# Designing a helical minibinder against PanZ

The target was a PanZ acetyltransferase (GNAT) domain-containing protein from Gammaproteobacteria, and the sequence used may be a single domain of it.

Target sequence: MPVVAEIVSEPSAQDLIDLKKTYENQDDWLQKAVAGDDMVVAGRFNDRLVCAFVLRNEADHWVLEKLQVREITRRRGVARQTLNSALKTLGFERPISADLSNHPELTDLFTELGFEATNEKTYQWQP

The starting design was a 64-residue minibinder that met the target with two helices.

Starting sequence: HLTEKDREFLKRMFREFSKELKSQEKKLKEYEASGASSSKIEKVKRIIRFLKRALKHLREELNA

Structure prediction before any mutation:
Amino acid sequence: MPVVAEIVSEPSAQDLIDLKKTYENQDDWLQKAVAGDDMVVAGRFNDRLVCAFVLRNEADHWVLEKLQVREITRRRGVARQTLNSALKTLGFERPISADLSNHPELTDLFTELGFEATNEKTYQWQP
Amino acid sequence: HLTEKDREFLKRMFREFSKELKSQEKKLKEYEASGASSSKIEKVKRIIRFLKRALKHLREELNA
């Protein structure tokens, strides 16, 4: 079964617990989920949320932040499946940028997903 | 079945979302009274819809 991405808009109580466990006591994502312009995107596998990231709203593009895979799942396969599902199925109409300066190990993954470097540290996906 | 940690977390979320819902409902009333743009009003309405749905789910789980 693949991981399927969704925008978190009407979370169940279990979804909220899964997100809390994904972010391990760093719950400021909840403020972003309710504060208006940002989006939380999550990967669902076997009816549980196993990965999430935030798209911060910058008018003409999104900034991808806080990509995190839930500790009990193996990391790279889940993050790849979540991002691939999101980019292919959720209909984003604006570019998405990511600053990979603190995560150079992710550059191959982002390149394979169709992001292109805009400088040595920043990558951008075009719809 | 909820663990005690999970139940405490859901109670905190219920309190925080309830406070935010009250704040957003006040903001909506102010925007409607002042003639704010339709995009500002629609944004606040979407946030209110999210909060009401989340609070419904939290209440159901906490009362189970």

The site on the target combined helical residues (Ala13, Leu16, Ile17, Lys20, Lys21, Leu30, Gln31, Ala33, Val34 and Ala35) with loop residues (Val8 to Ser12, Gly36 and Asp37). All structures and binding effects described here were computed, and none was measured. Each variant carried one swap in the binder and was compared with the baseline, meaning the best design up to that point.

## 1. Leucine 10 to lysine

Swapping leucine 10 to lysine, in the binder's first helix, was predicted to be strongly deleterious. Leu10 had rested against the target's Ala13 and Ile17, whereas the variant could not be placed on the target with confidence. A charged amine was probably a poor match for this nonpolar patch. The starting design remained the baseline.

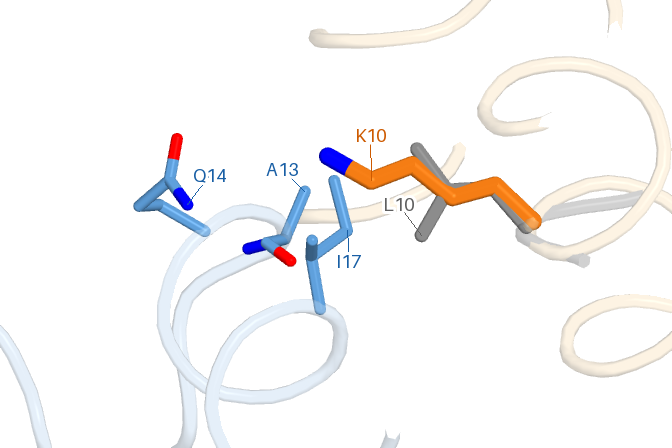
Leucine 10 to lysine, overlaid on the earlier pose near target Ala13, Gln14 and Ile17, with the old side chain gray, the new one orange and target residues blue. The close-ups each come from a single predicted structure, whose polar contacts are dashed; a bond that most other predictions lack is treated as absent in the text.

## 2. Phenylalanine 17 to valine

The variant with phenylalanine 17 to valine, also in helix 1, ranked far worse and was dropped. The ring had lain against Leu16 and Val34 of the target, and without it no reliable binding position emerged. Valine is hydrophobic too, but was likely too short to span that surface.

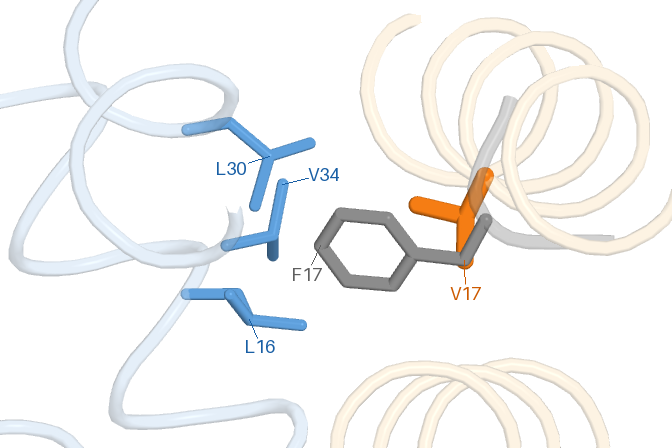
Phenylalanine 17 to valine, with target Leu16, Leu30 and Val34.

## 3. Arginine 12 to lysine

Changing arginine 12 to lysine in helix 1 was predicted to be deleterious, so arginine stayed. Both side chains formed a salt bridge with the target's Asp27, and binder Met13 even gained a contact with target Leu16. These contacts did not account for the decline.

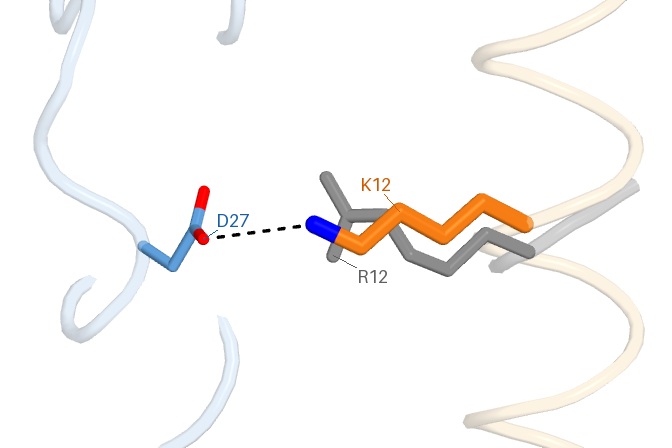
Arginine 12 to lysine, with target Asp27.

## 4. Glutamate 20 to methionine

With glutamate 20 to methionine in helix 1, the design ranked better. The glutamate had made no consistent contact with the target, while methionine packed against the target's Val34. Its flexible, nonpolar side chain probably extended the hydrophobic interface in a way a carboxylate could not. This variant became the baseline.

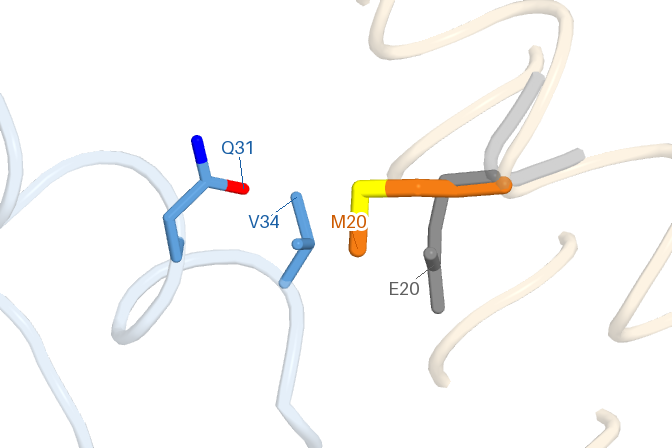
Glutamate 20 to methionine, with target Gln31 and Val34.

## 5. Leucine 51 to tyrosine

In helix 2, the swap of leucine 51 to tyrosine ranked far worse and was not kept. Leu51 had also leaned on the target's Val34, but the tyrosine variant had no dependable placement. A rigid ring with a polar tip may have been too bulky for the space leucine occupied.

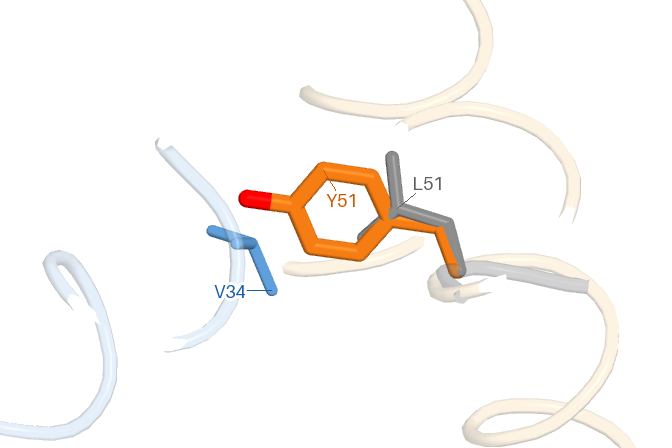
Leucine 51 to tyrosine, overlaid on the earlier pose beside target Val34.

## 6. Phenylalanine 50 to valine

A strongly deleterious effect was predicted for phenylalanine 50 to valine in helix 2. The ring had bridged the target's loop residues Ser9 and Pro11 and its helical residues Ala33 and Val34. Valine reached only Val34, which suggested that the position relied on the breadth and shape of the phenyl ring. The baseline kept Phe50.

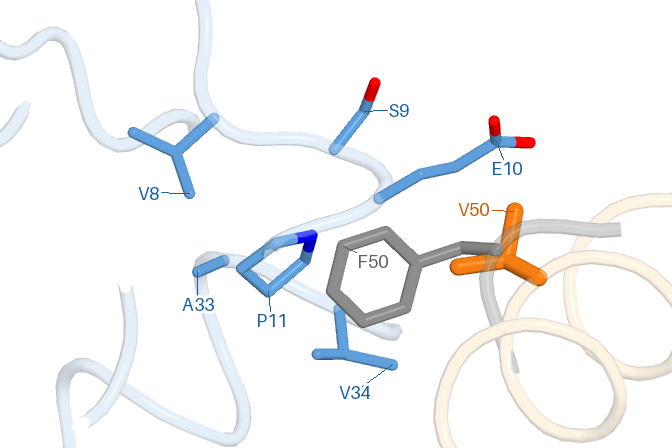
Phenylalanine 50 to valine, with target Val8 to Pro11, Ala33 and Val34.

## 7. Arginine 49 to histidine

Replacing arginine 49 to histidine's shorter side chain in helix 2 was predicted to be beneficial, and the variant became the baseline. Arg49 had had no stable partner on the target, and histidine only grazed the target's Glu10.

Elsewhere, binder Arg46 took over from Lys43 in the salt bridge with target Asp37, and binder Ala54 settled against target Pro11. Binder Arg12 lost its salt bridge with target Asp27, and binder Phe17 lost contact with target Val34. The gain may have come from this rearrangement, since the histidine's own contact explained little.

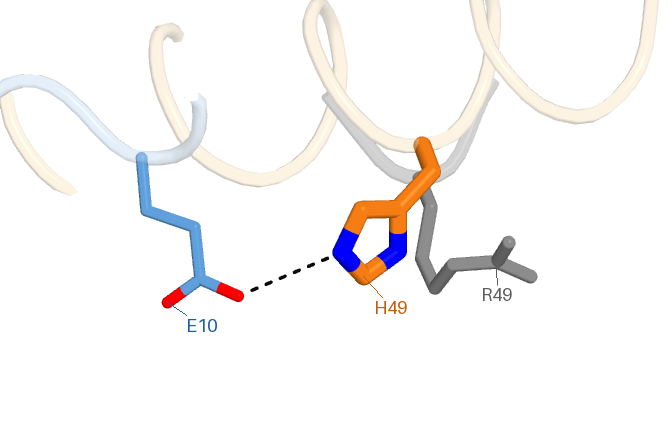
Arginine 49 to histidine, with target Glu10.

## 8. Phenylalanine 17 to leucine

The helix 1 swap of phenylalanine 17 to leucine ranked far worse. In this baseline the ring lay on the target's Leu16 and Leu30, and leucine held only Leu30. Binder Ala54 also left target Pro11, and new contacts from binder Met13, Lys43 and Leu58 did not compensate. As with valine, a smaller aliphatic group seemed unable to fill the ring's place, so Phe17 stayed.

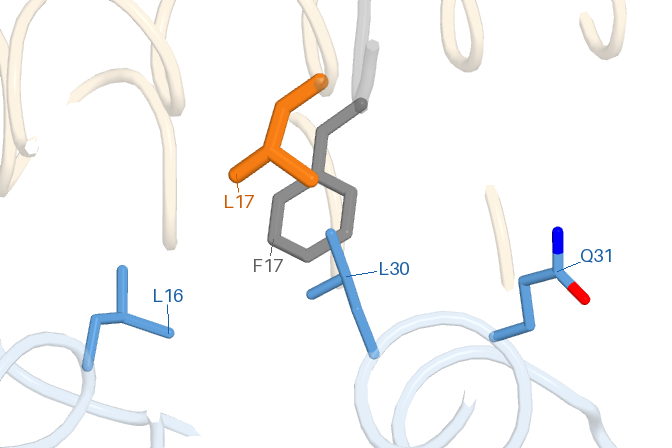
Phenylalanine 17 to leucine, with target Leu16, Leu30 and Gln31.

## 9. Phenylalanine 9 to histidine

Phenylalanine 9 to histidine, in helix 1, was predicted to be deleterious and was set aside. Phe9 had covered the target's Leu16, Ile17 and Lys20, but histidine kept only Lys20. Binder Met13 picked up target Leu16 and Lys20 and binder Phe17 reached target Gln31, while binder Ala54 lost target Pro11. The smaller, more polar ring was probably a poorer partner for the leucine and isoleucine.

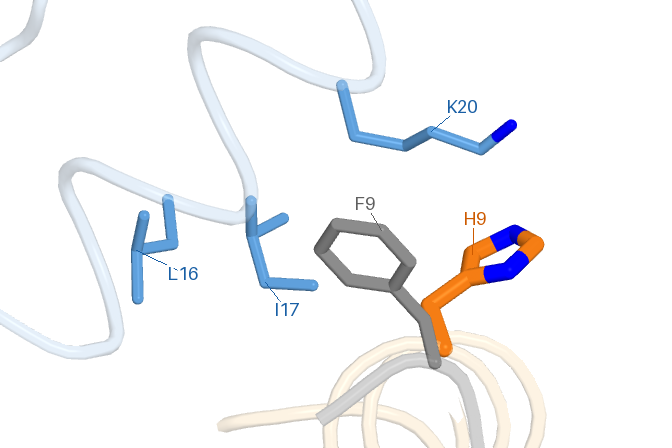
Phenylalanine 9 to histidine, with target Leu16, Ile17 and Lys20.

## 10. Leucine 58 to arginine

Late in helix 2, leucine 58 to arginine ranked far worse, leaving the baseline unchanged. Leu58 had packed against the target's Leu16, and the variant gave no trustworthy model of the complex. The likely cause was a long, charged side chain introduced where nonpolar surfaces had met.

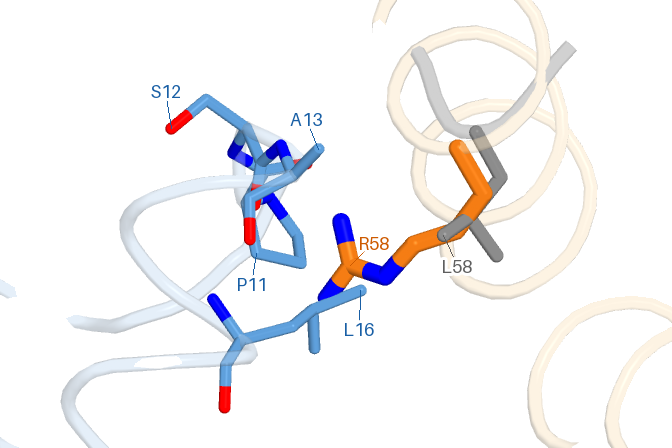
Leucine 58 to arginine, overlaid on the earlier pose near target Pro11, Ser12, Ala13 and Leu16.

## 11. Leucine 10 to tyrosine

The variant carrying leucine 10 to tyrosine in helix 1 ranked worse and was discarded. Leucine's packing on the target's Ala13 and Ile17 gave way to a glancing contact with target Gln14, and the binder adopted a different pose. Taken with the lysine result, this suggested that the patch suited a compact, nonpolar side chain.

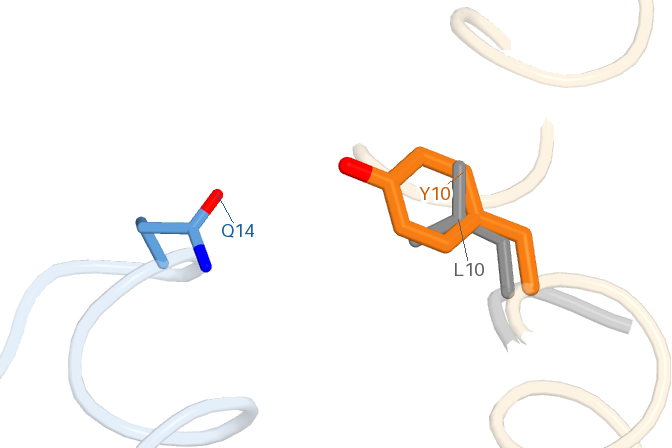
Leucine 10 to tyrosine beside target Gln14, with the old binder overlaid on the new pose.

## 12. Glutamate 61 to serine

Near the end of helix 2, glutamate 61 to serine was predicted to be deleterious. Glutamate had packed on the target's Ala13, which serine hardly reached, so side-chain length may have mattered. Binder Met20, Arg46 and Ala54 also lost contacts while Met13, Lys43 and Phe50 gained others, making a single cause hard to identify. Glu61 was retained.

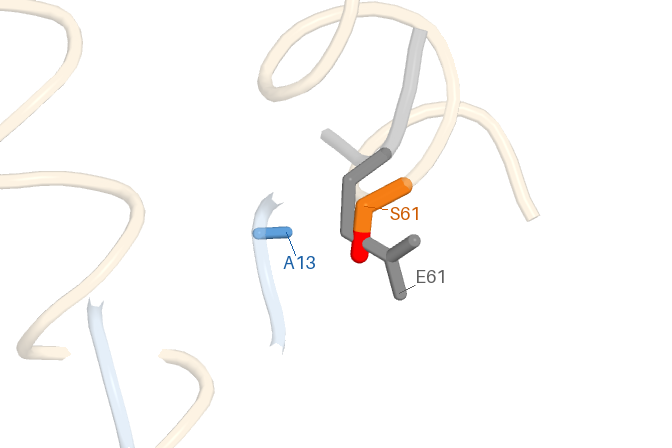
Glutamate 61 to serine, with target Ala13.

## 13. Isoleucine 47 to serine

Swapping isoleucine 47 to serine in helix 2 produced a variant that ranked better and became the baseline. Isoleucine had packed on the target's Val34 and Ala35, whereas serine hydrogen-bonded to the backbone of Val34. Binder Lys43 gained packing on target Ala35 and Gly36, and binder Met13 on target Leu30. Binder Met20 lost target Gln31, and binder Arg46 lost its salt bridge with target Asp37.

Carbonyls near the end of a helix often lack hydrogen-bond partners. A small hydroxyl side chain may have satisfied one here while letting the neighbouring binder residues approach.

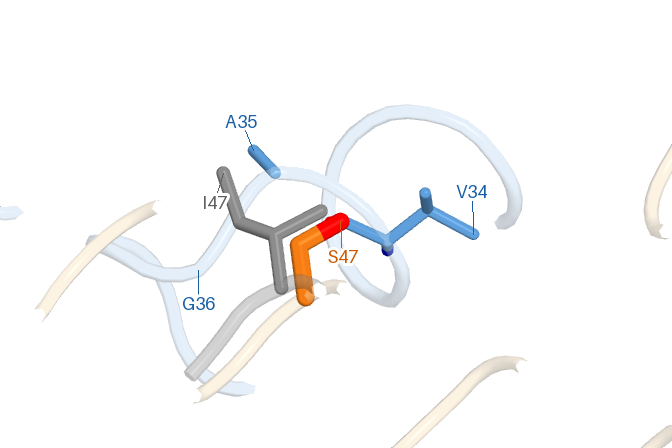
Isoleucine 47 to serine, with target Val34, Ala35 and Gly36.

## 14. Glutamate 16 to arginine

Glutamate 16 to arginine, in helix 1, was predicted to be neutral. The glutamate had no lasting contact with the target, and arginine merely brushed the target's Asp27, Leu30 and Gln31. The position was probably too peripheral for the charge reversal to matter, and the swap was not carried forward.

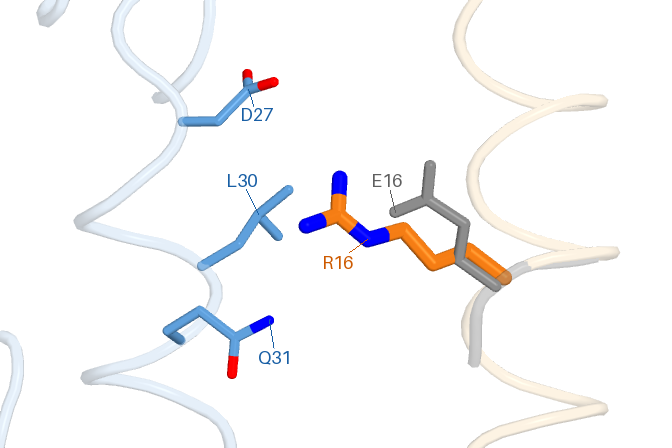
Glutamate 16 to arginine, with target Asp27, Leu30 and Gln31.

## 15. Phenylalanine 50 to tyrosine

The swap of phenylalanine 50 to tyrosine in helix 2 was predicted to be strongly deleterious, and Phe50 stayed. Tyrosine kept the contacts with the target's Ser9, Pro11, Ala33 and Val34 but lost Val8. Binder His49 stopped packing on target Glu10, while binder Arg46 regained its salt bridge with target Asp37.

These modest changes only partly explained so large a drop. The hydroxyl may have been crowded or left without a partner. Together with the valine result, this pointed to a close fit around the plain phenyl ring.

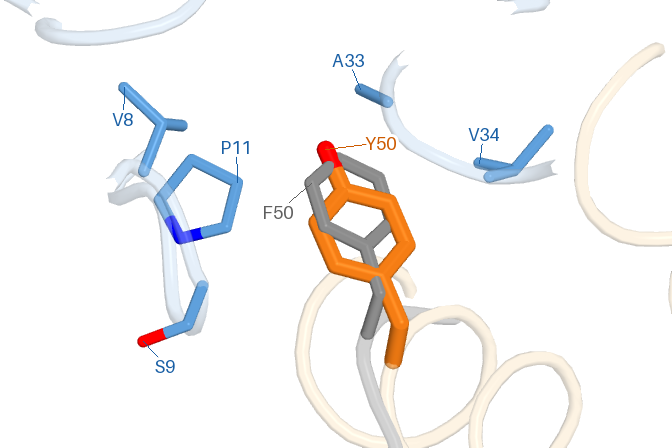
Phenylalanine 50 to tyrosine, with target Val8, Ser9, Pro11, Ala33 and Val34.

## 16. Alanine 54 to tyrosine

With alanine 54 to tyrosine in helix 2, the design ranked far worse. Tyrosine preserved alanine's packing on the target's Pro11 and added a hydrogen bond to its backbone, but the pose shifted. Although binder Met20 and Phe50 gained contacts, binder Asp6 lost its salt bridge with target Lys21, and binder Met13 and Phe17 came off target Leu30 and Leu16, respectively. The large ring probably levered helix 1 out of place. Ala54 was kept.

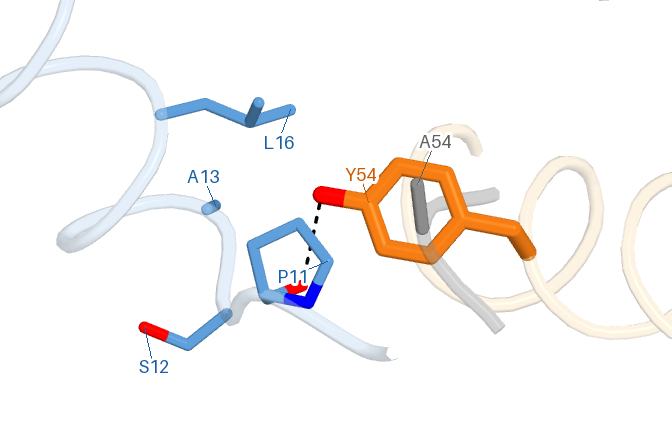
Alanine 54 to tyrosine, with target Pro11, Ser12, Ala13 and Leu16.

## 17. Histidine 57 to arginine

Histidine 57 to arginine, in helix 2, ranked worse and was not adopted. Histidine had hydrogen-bonded to the backbone of the target's Pro11 and packed on Pro11 and Ser12. Arginine kept Ser12 but turned to target Glu10, forming a salt bridge and a backbone hydrogen bond. Binder His49 lost its own hydrogen bond and packing with Glu10, so the new salt bridge apparently came at the expense of a better existing arrangement.

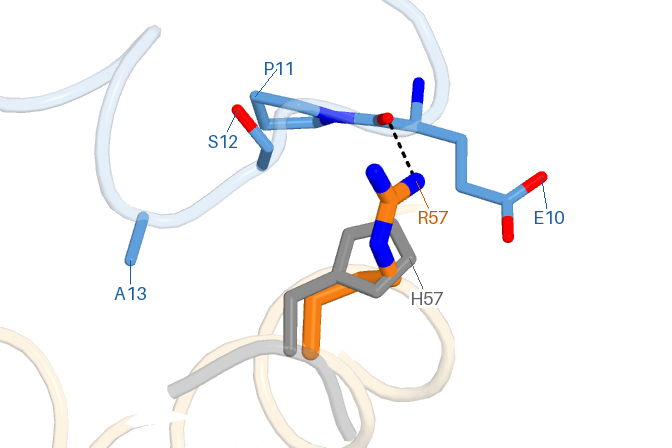
Histidine 57 to arginine, with target Glu10, Pro11, Ser12 and Ala13.

## The final design

The best design combined glutamate 20 to methionine, arginine 49 to histidine and isoleucine 47 to serine. It ranked far better than the starting design, and its interface was predicted with confidence.

Final sequence: HLTEKDREFLKRMFREFSKMLKSQEKKLKEYEASGASSSKIEKVKRSIHFLKRALKHLREELNA

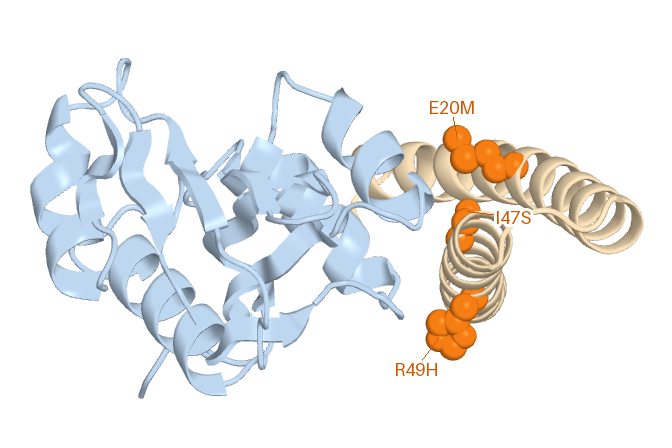
The final complex, with the target pale blue, the binder pale orange and the side chains that differ from the start shown as orange spheres.

## What this target wants from a binder

The predictions favored a closely fitted hydrophobic core. In binder helix 1, that meant phenylalanines at 9 and 17 and leucine at 10, covering the target's Ala13, Leu16, Ile17 and Leu30, with methionine at 20 reaching Val34. In helix 2, it meant phenylalanine at 50 between the target's Val8 to Pro11 loop and Ala33 and Val34, leucines at 51 and 58, and a small alanine at 54 against target Pro11.

Around that core, the predictions favored serine at 47 for the backbone of target Val34, histidines at 49 and 57 for target Glu10 and Pro11, and the longer glutamate over serine at 61. Binder Asp6, Lys43 and Arg53 formed salt bridges with target Lys21, Asp37 and Glu10 in the final model, but were never varied.

The predictions disfavored charge at binder positions 10 and 58, smaller side chains in place of the phenylalanines, and tyrosine at 10, 50, 51 or 54. A new hydrogen bond or salt bridge was no guarantee of a gain when it came with the loss of existing contacts.